Fitting a nanobody to a Catenulispora DNA methyltransferase

The site on this DNA methyltransferase from Catenulispora poses a problem of mixed chemistry. Its strands expose nonpolar side chains, while the neighboring helices and loops add charges and backbone groups. A binder must cover the oily surface without leaving buried polar groups unpaired. The structures and binding effects described here all come from computation, and none is an experimental measurement.

The target sequence is MIDIRDIDEPVAASQPLTRAITRYTMPGDLIVDLGCGDGRTLIEAIRADRLAIGIERNRRLAETAREAVVQATAHGGPGFAAVVVGELADVPKLIGPDSLGKATLVLVDMARVGVLGEHARVDAAEALGRFATVLDVGCALLRPGGHALVSAQSDLLDEIETAVDATSAFDMVEELCAPELGAVHRQVPAAVMRFAAAHA

The starting nanobody is DVQLQESGGGLVQAGGSLRLSCAASGSKKFIFAAGWWRQAPGKEREFVARIETGNYKYLADSVKGRFTISIDSAENTLALQMNRLKPEDTAVYYCFAFSYAQYWGQGTQVTVSS

Folding the sequences together gives this model.
Amino acid sequence: MIDIRDIDEPVAASQPLTRAITRYTMPGDLIVDLGCGDGRTLIEAIRADRLAIGIERNRRLAETAREAVVQATAHGGPGFAAVVVGELADVPKLIGPDSLGKATLVLVDMARVGVLGEHARVDAAEALGRFATVLDVGCALLRPGGHALVSAQSDLLDEIETAVDATSAFDMVEELCAPELGAVHRQVPAAVMRFAAAHA
Amino acid sequence: DVQLQESGGGLVQAGGSLRLSCAASGSKKFIFAAGWWRQAPGKEREFVARIETGNYKYLADSVKGRFTISIDSAENTLALQMNRLKPEDTAVYYCFAFSYAQYWGQGTQVTVSS
């Protein structure tokens, strides 16, 4: 079970994402955050001089994320971000055809897109169904040589790798451990998996 | 590609009004956000206003209540209505648009005399 106080330590939780943004993108590159929530990833992208698009189905969270984006840019953040309200499966339609194939990095926290409540566990079949949608959307969004970074519960990793292997759209490149990404202690650890788009 | 062109700048007395327009030409792009920034001599570029997909509008605190941002659907242009102008509003105003890349206009001078 996740300790509520671990959730309230945002610096440790945000460090892995910051390192991934600067590690796998250059200034001016496009990042897409699938299920951006209240916009923490978008703020990090702005601070790192990247372009970011956040997708969020919950209108209240999207409003929070938009305000955060405006505040970050108004206070001198060099990057830019926007929030699009919509369902994950509709993303290719929502962002228009000229934006497909342009992202350097796609980010998703499977707990965020797969769960109605923050602390509820998602069963494996539901998680895999949502992950298949992430693969389809990621394939449509990513430029050749781009990457998807997926955070998921560690007990789903074998199923996720199996699903990725069943497609030819992505190759798993690495699994990032919590120590490399910051000091985060959880009862069910989350792992960050990096997938490379297989072909142009 | 996308090219942005501002118009409507000029000299105006304090308390007056101006309307800036920004037209886009070139390749059609899905625009996630568009807006206005300004830069006075010797100062950093400053956020003024932006409009996002879904008609969400944001203005800097220094211009709230005086400036309005909108899209003119008939002209397919981005507009900034500036009312009750102050000498402190004197700057070069840049149109900006964000899609999968960022685009900037060349700027238009606004000068507010006392």

Numbering runs sequentially along each chain and follows no antibody scheme. Every change is made in the binder, on the running best, which is initially the starting nanobody.

The first design changes F to L at position 96 and Q to W at position 102, both in CDR3, and the predicted effect is negative. Both original residues touch the target's F80. The tryptophan keeps that contact and adds target L51, but the leucine and the binder's W104 lose touch with F80, which may outweigh the gains.

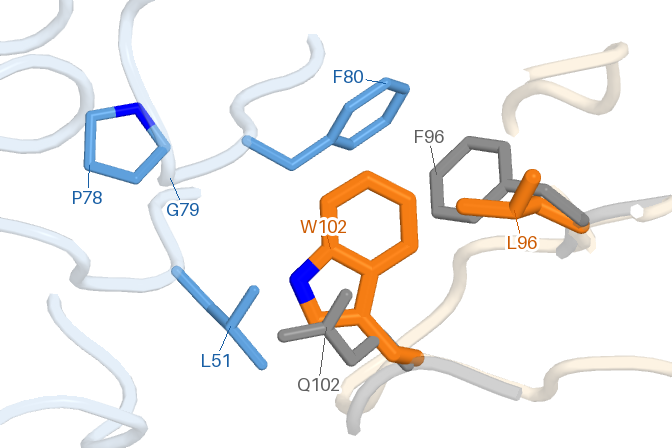
F to L at 96 and Q to W at 102 near target L51 and F80, with old side chains gray, new ones orange and target residues blue. These views use one predicted model apiece and draw its polar contacts as dashes; the text counts only contacts that most of the models share.

Changing R to V at position 50 in CDR2, with F to I at position 96, is expected to hurt. The arginine donates a hydrogen bond to the backbone of target A81, which a valine side chain cannot do. Neither new residue keeps a steady contact, so either loss could be responsible.

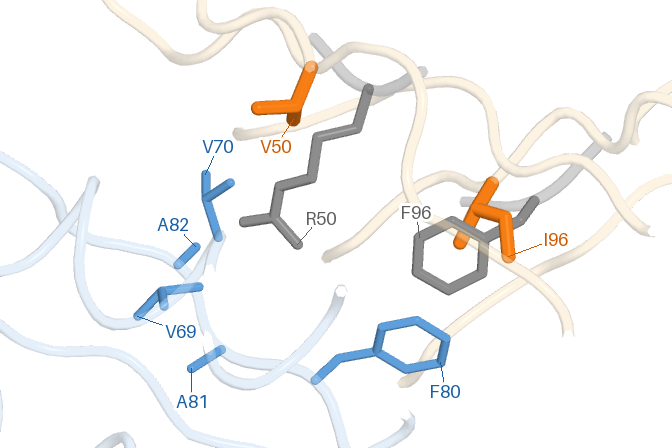
R to V at 50 and F to I at 96, with target V70, F80 and A81.

The next design changes F to Y at position 98 and Y to W at position 100 in CDR3, and is predicted to impair binding severely. Originally the binder's F98 lies against target L51, F80, A81 and A82, and its Y100 against target D98 and K102. The altered complex cannot be modelled reliably, so it is only an inference that a hydroxyl suits this nonpolar patch poorly.

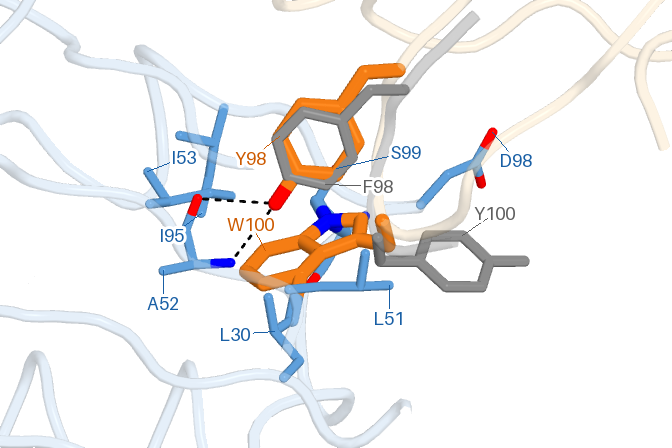
F to Y at 98 and Y to W at 100, with target L51, I53 and D98.

With K to L at position 29 in CDR1 and Y to I at position 58 in CDR2, the predicted effect is negative. The leucine still meets target D98, and the isoleucine still meets target R66 and V70. Small gains and losses elsewhere offer no clear explanation.

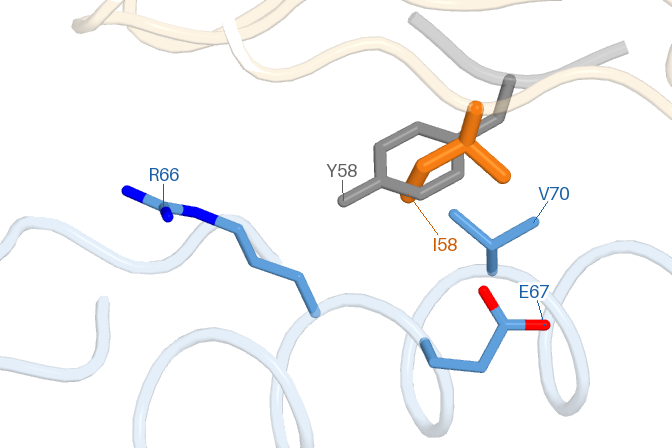
Y to I at 58, with target R66, E67 and V70.

A to V at position 33 in CDR1, together with S to R at position 99 in CDR3, is expected to help. Neither old side chain has a steady partner. Now the valine reaches target F80 and the arginine forms a salt bridge with target D98, so nonpolar contact and charge pairing may both contribute. Both changes enter the running best.

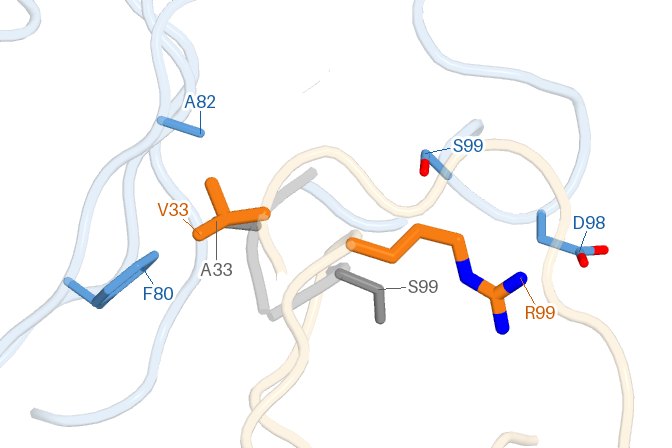
A to V at 33 and S to R at 99, with target F80 and D98.

Changing F to N at position 30 in CDR1 and F to I at position 96 leaves predicted binding about level. The asparagine keeps the ring's contacts with target I95 and G96, gives up P97 and hydrogen bonds to the backbone of target L94. The isoleucine loses target F80. A gain may be cancelling a loss, and neither change is kept.

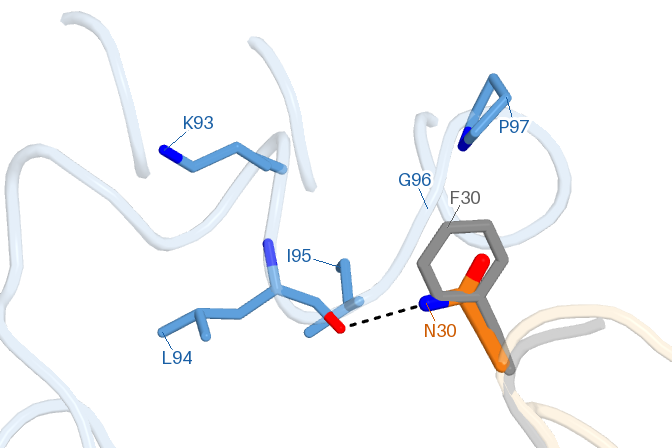
F to N at 30, with target L94, I95 and G96.

For F to L at position 98 and Y to F at position 100, the predicted effect is strongly negative. In the running best, these residues cover the target's L51, I53, F80 and A82 and its D98, S99 and K102, respectively. No trustworthy placement emerges for the new design. Leucine is nonpolar too, so shape may matter at 98, though the second change clouds that reading.

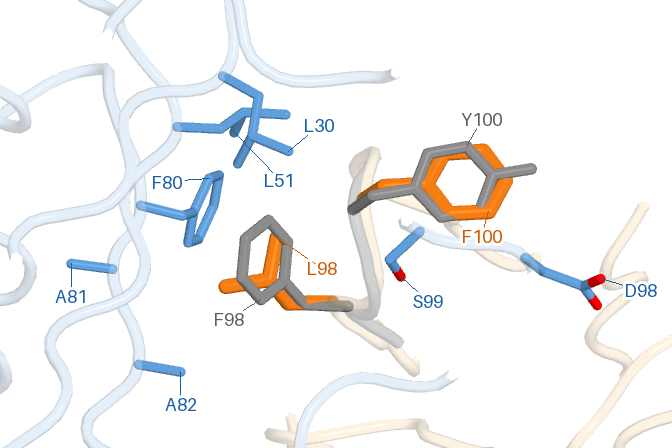
F to L at 98 and Y to F at 100, with target L51, F80 and D98.

A design with F to G at position 32 in CDR1 and F to N at position 96 is expected to hurt badly. The asparagine still touches target F80, but glycine abandons target I53, V84 and I95, and the binder's F30 also loses its contacts. Removing the side chain probably leaves a gap and loosens the loop.

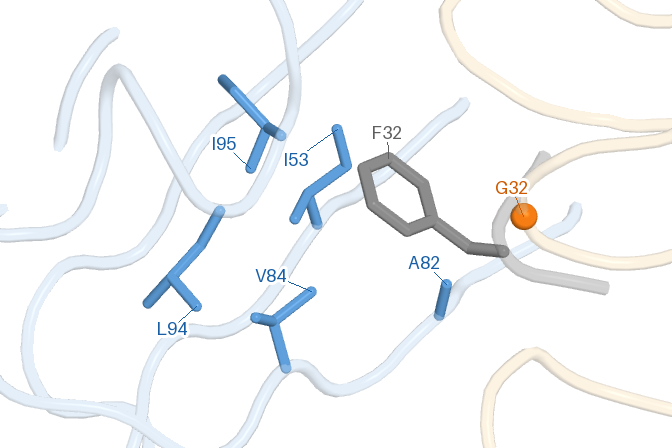
F to G at 32, with target I53, V84 and I95.

Y to V at position 56 in CDR2 and F to W at position 98 are together predicted to impair binding greatly. The tyrosine had rested on target R66 and the phenylalanine on the nonpolar strands. Tryptophan may be too bulky there, but the new binding geometry is too uncertain to tell.

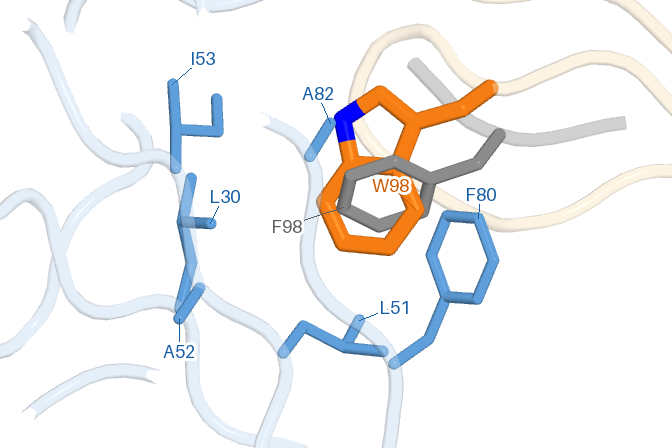
F to W at 98, with target L51, I53 and F80.

When F to N at position 30 is paired with Y to N at position 56, the predicted effect is positive. The binder's N30 again bonds to the backbone of target L94, while its N56 replaces a ring contact with a hydrogen bond to target R66. Small amides plausibly suit these polar partners, although their separate shares are unknown. This becomes the running best.

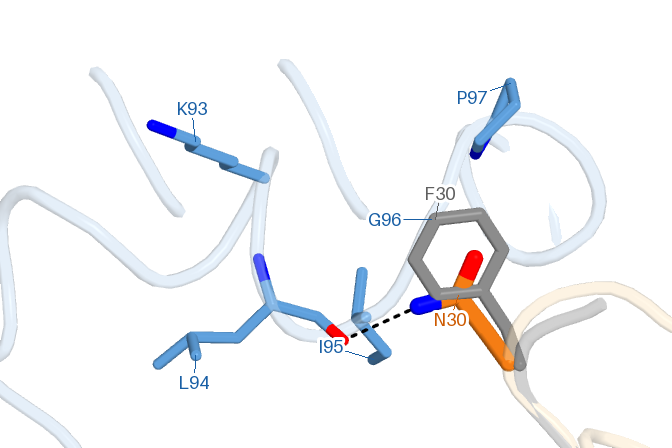
F to N at 30, with target L94, I95 and G96.

Changing Y to I at position 58 and Q to D at position 102 is expected to hurt considerably. The tyrosine now hydrogen bonds to target E63 as well as touching R66 and V70, and the glutamine lies against target L51 and F80. Isoleucine cannot make that bond, and aspartate would put a short, charged group by nonpolar surface. Both explanations are tentative, since the design yields no dependable complex.

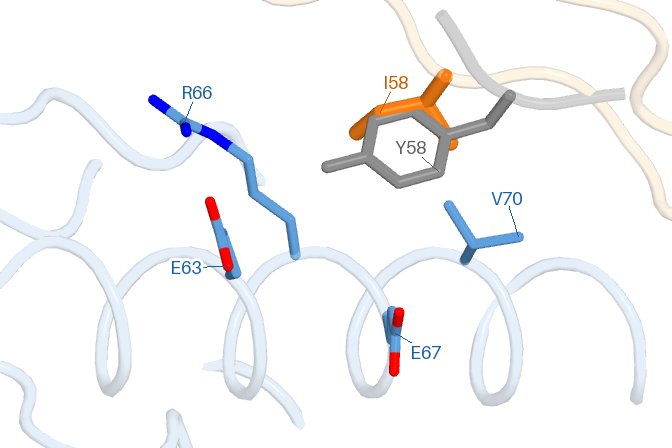
Y to I at 58, with target E63, R66 and V70.

F to L at position 32, with G to Q at position 54 in CDR2, is predicted to improve binding. Leucine retains target I53 and V84 and trades I95 for A82. Where glycine had no steady contact, glutamine hydrogen bonds to target R66 and the backbone of target V85, as an amide that both donates and accepts can do. Both changes are carried forward.

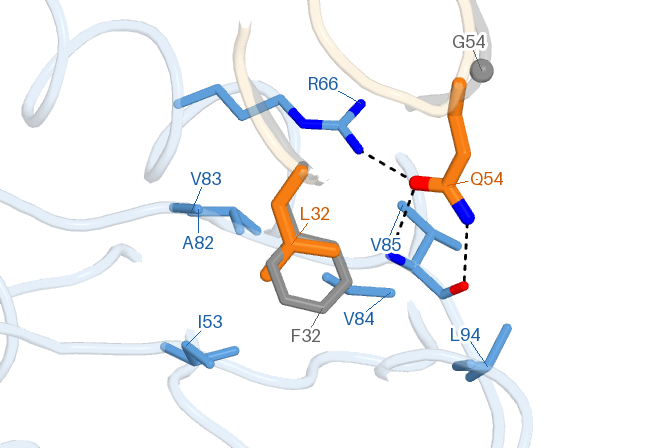
F to L at 32 and G to Q at 54, with target I53, R66, V84 and V85.

With Y to D at position 100 and Q to K at position 102, the predicted effect is roughly neutral. Aspartate gives up target D98 but forms a salt bridge with target K102. Lysine preserves the glutamine's contacts with target L51 and F80 and its hydrogen bond to the backbone of target P78. The binder's N30 loses its backbone partner, perhaps offsetting the bridge, and the running best stands.

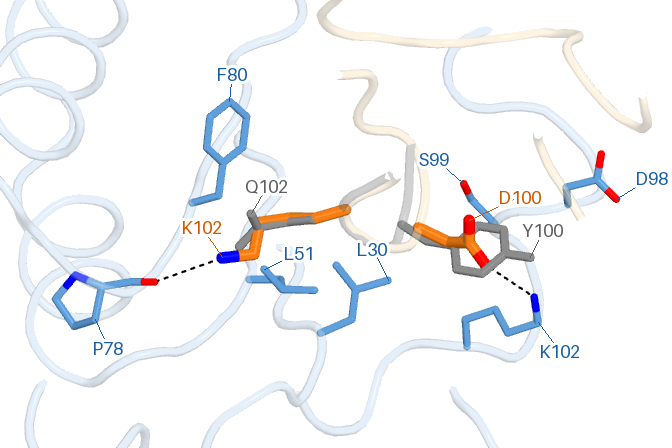
Y to D at 100 and Q to K at 102, with target L51, F80 and K102.

The predicted effect of R to P at position 50 and Y to A at position 100 is sharply negative. The arginine had touched target V70 and F80 and hydrogen bonded to T73 and the A81 backbone, whereas proline only grazes V70. Alanine keeps just target S99. The binder's N56 and Q102 also lose hydrogen bonds, suggesting a wider disturbance.

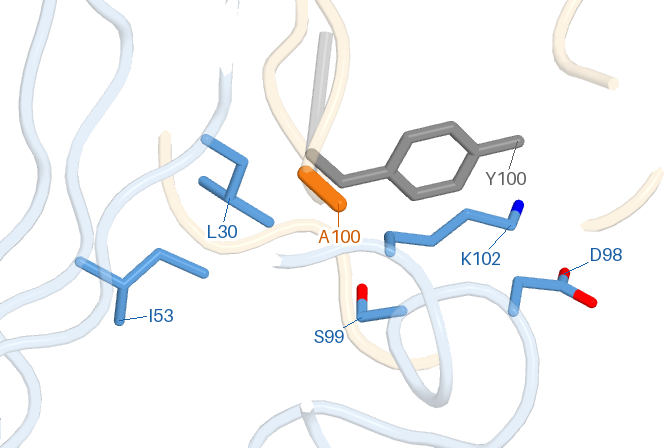
Y to A at 100, with target D98, S99 and K102.

R to T at position 99 with Y to S at position 100 is expected to make little difference. The salt bridge to target D98 disappears, but serine hydrogen bonds to target S99, and the binder's N30 switches from target L94 to D98. These new bonds may compensate, and neither change is kept.

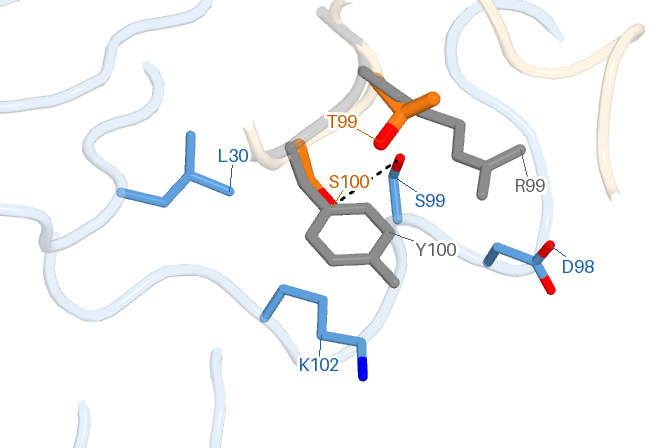
R to T at 99 and Y to S at 100, with target D98, S99 and K102.

The best design overall carries N30, L32, V33, Q54, N56 and R99. It is predicted to bind far better than the start, and its interface is modelled with confidence.

Its sequence is DVQLQESGGGLVQAGGSLRLSCAASGSKKNILVAGWWRQAPGKEREFVARIETQNNKYLADSVKGRFTISIDSAENTLALQMNRLKPEDTAVYYCFAFRYAQYWGQGTQVTVSS

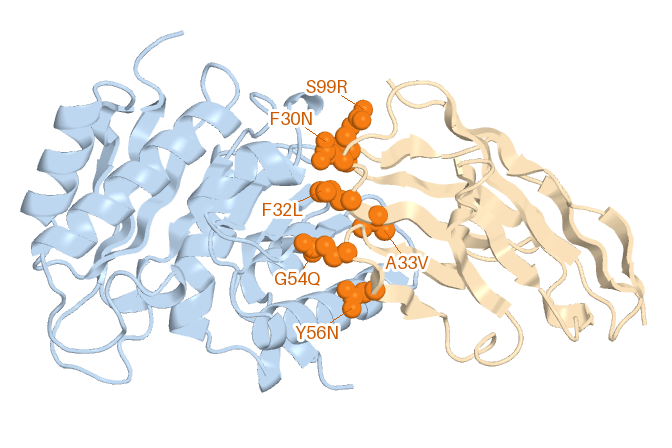
The final complex, with the target pale blue, the binder pale orange and side chains that differ from the start as orange spheres.

The predictions favor a nonpolar center with paired polar groups around it. Over the target's L51, I53, F80, A82 and V84, they favor phenylalanine at binder position 98, leucine at 32 and valine at 33, with the binder's W37 and F96 also meeting F80. Along the helix bearing target E63, R66, V70 and T73, they favor the binder's R50 and Y58, with F47 nearby and amides at 54 and 56. Near target L94 and D98, they favor asparagine at binder position 30 and arginine at 99, though that salt bridge appears replaceable. Binder position 100 can accept aspartate or serine, and 102 suits the long side chains of glutamine or lysine.

Because changes come in pairs, no single one has proven credit or blame. Still, the predictions argue against replacing the binder's F98, R50 or Y58, stripping position 32 to glycine, or placing aspartate at 102.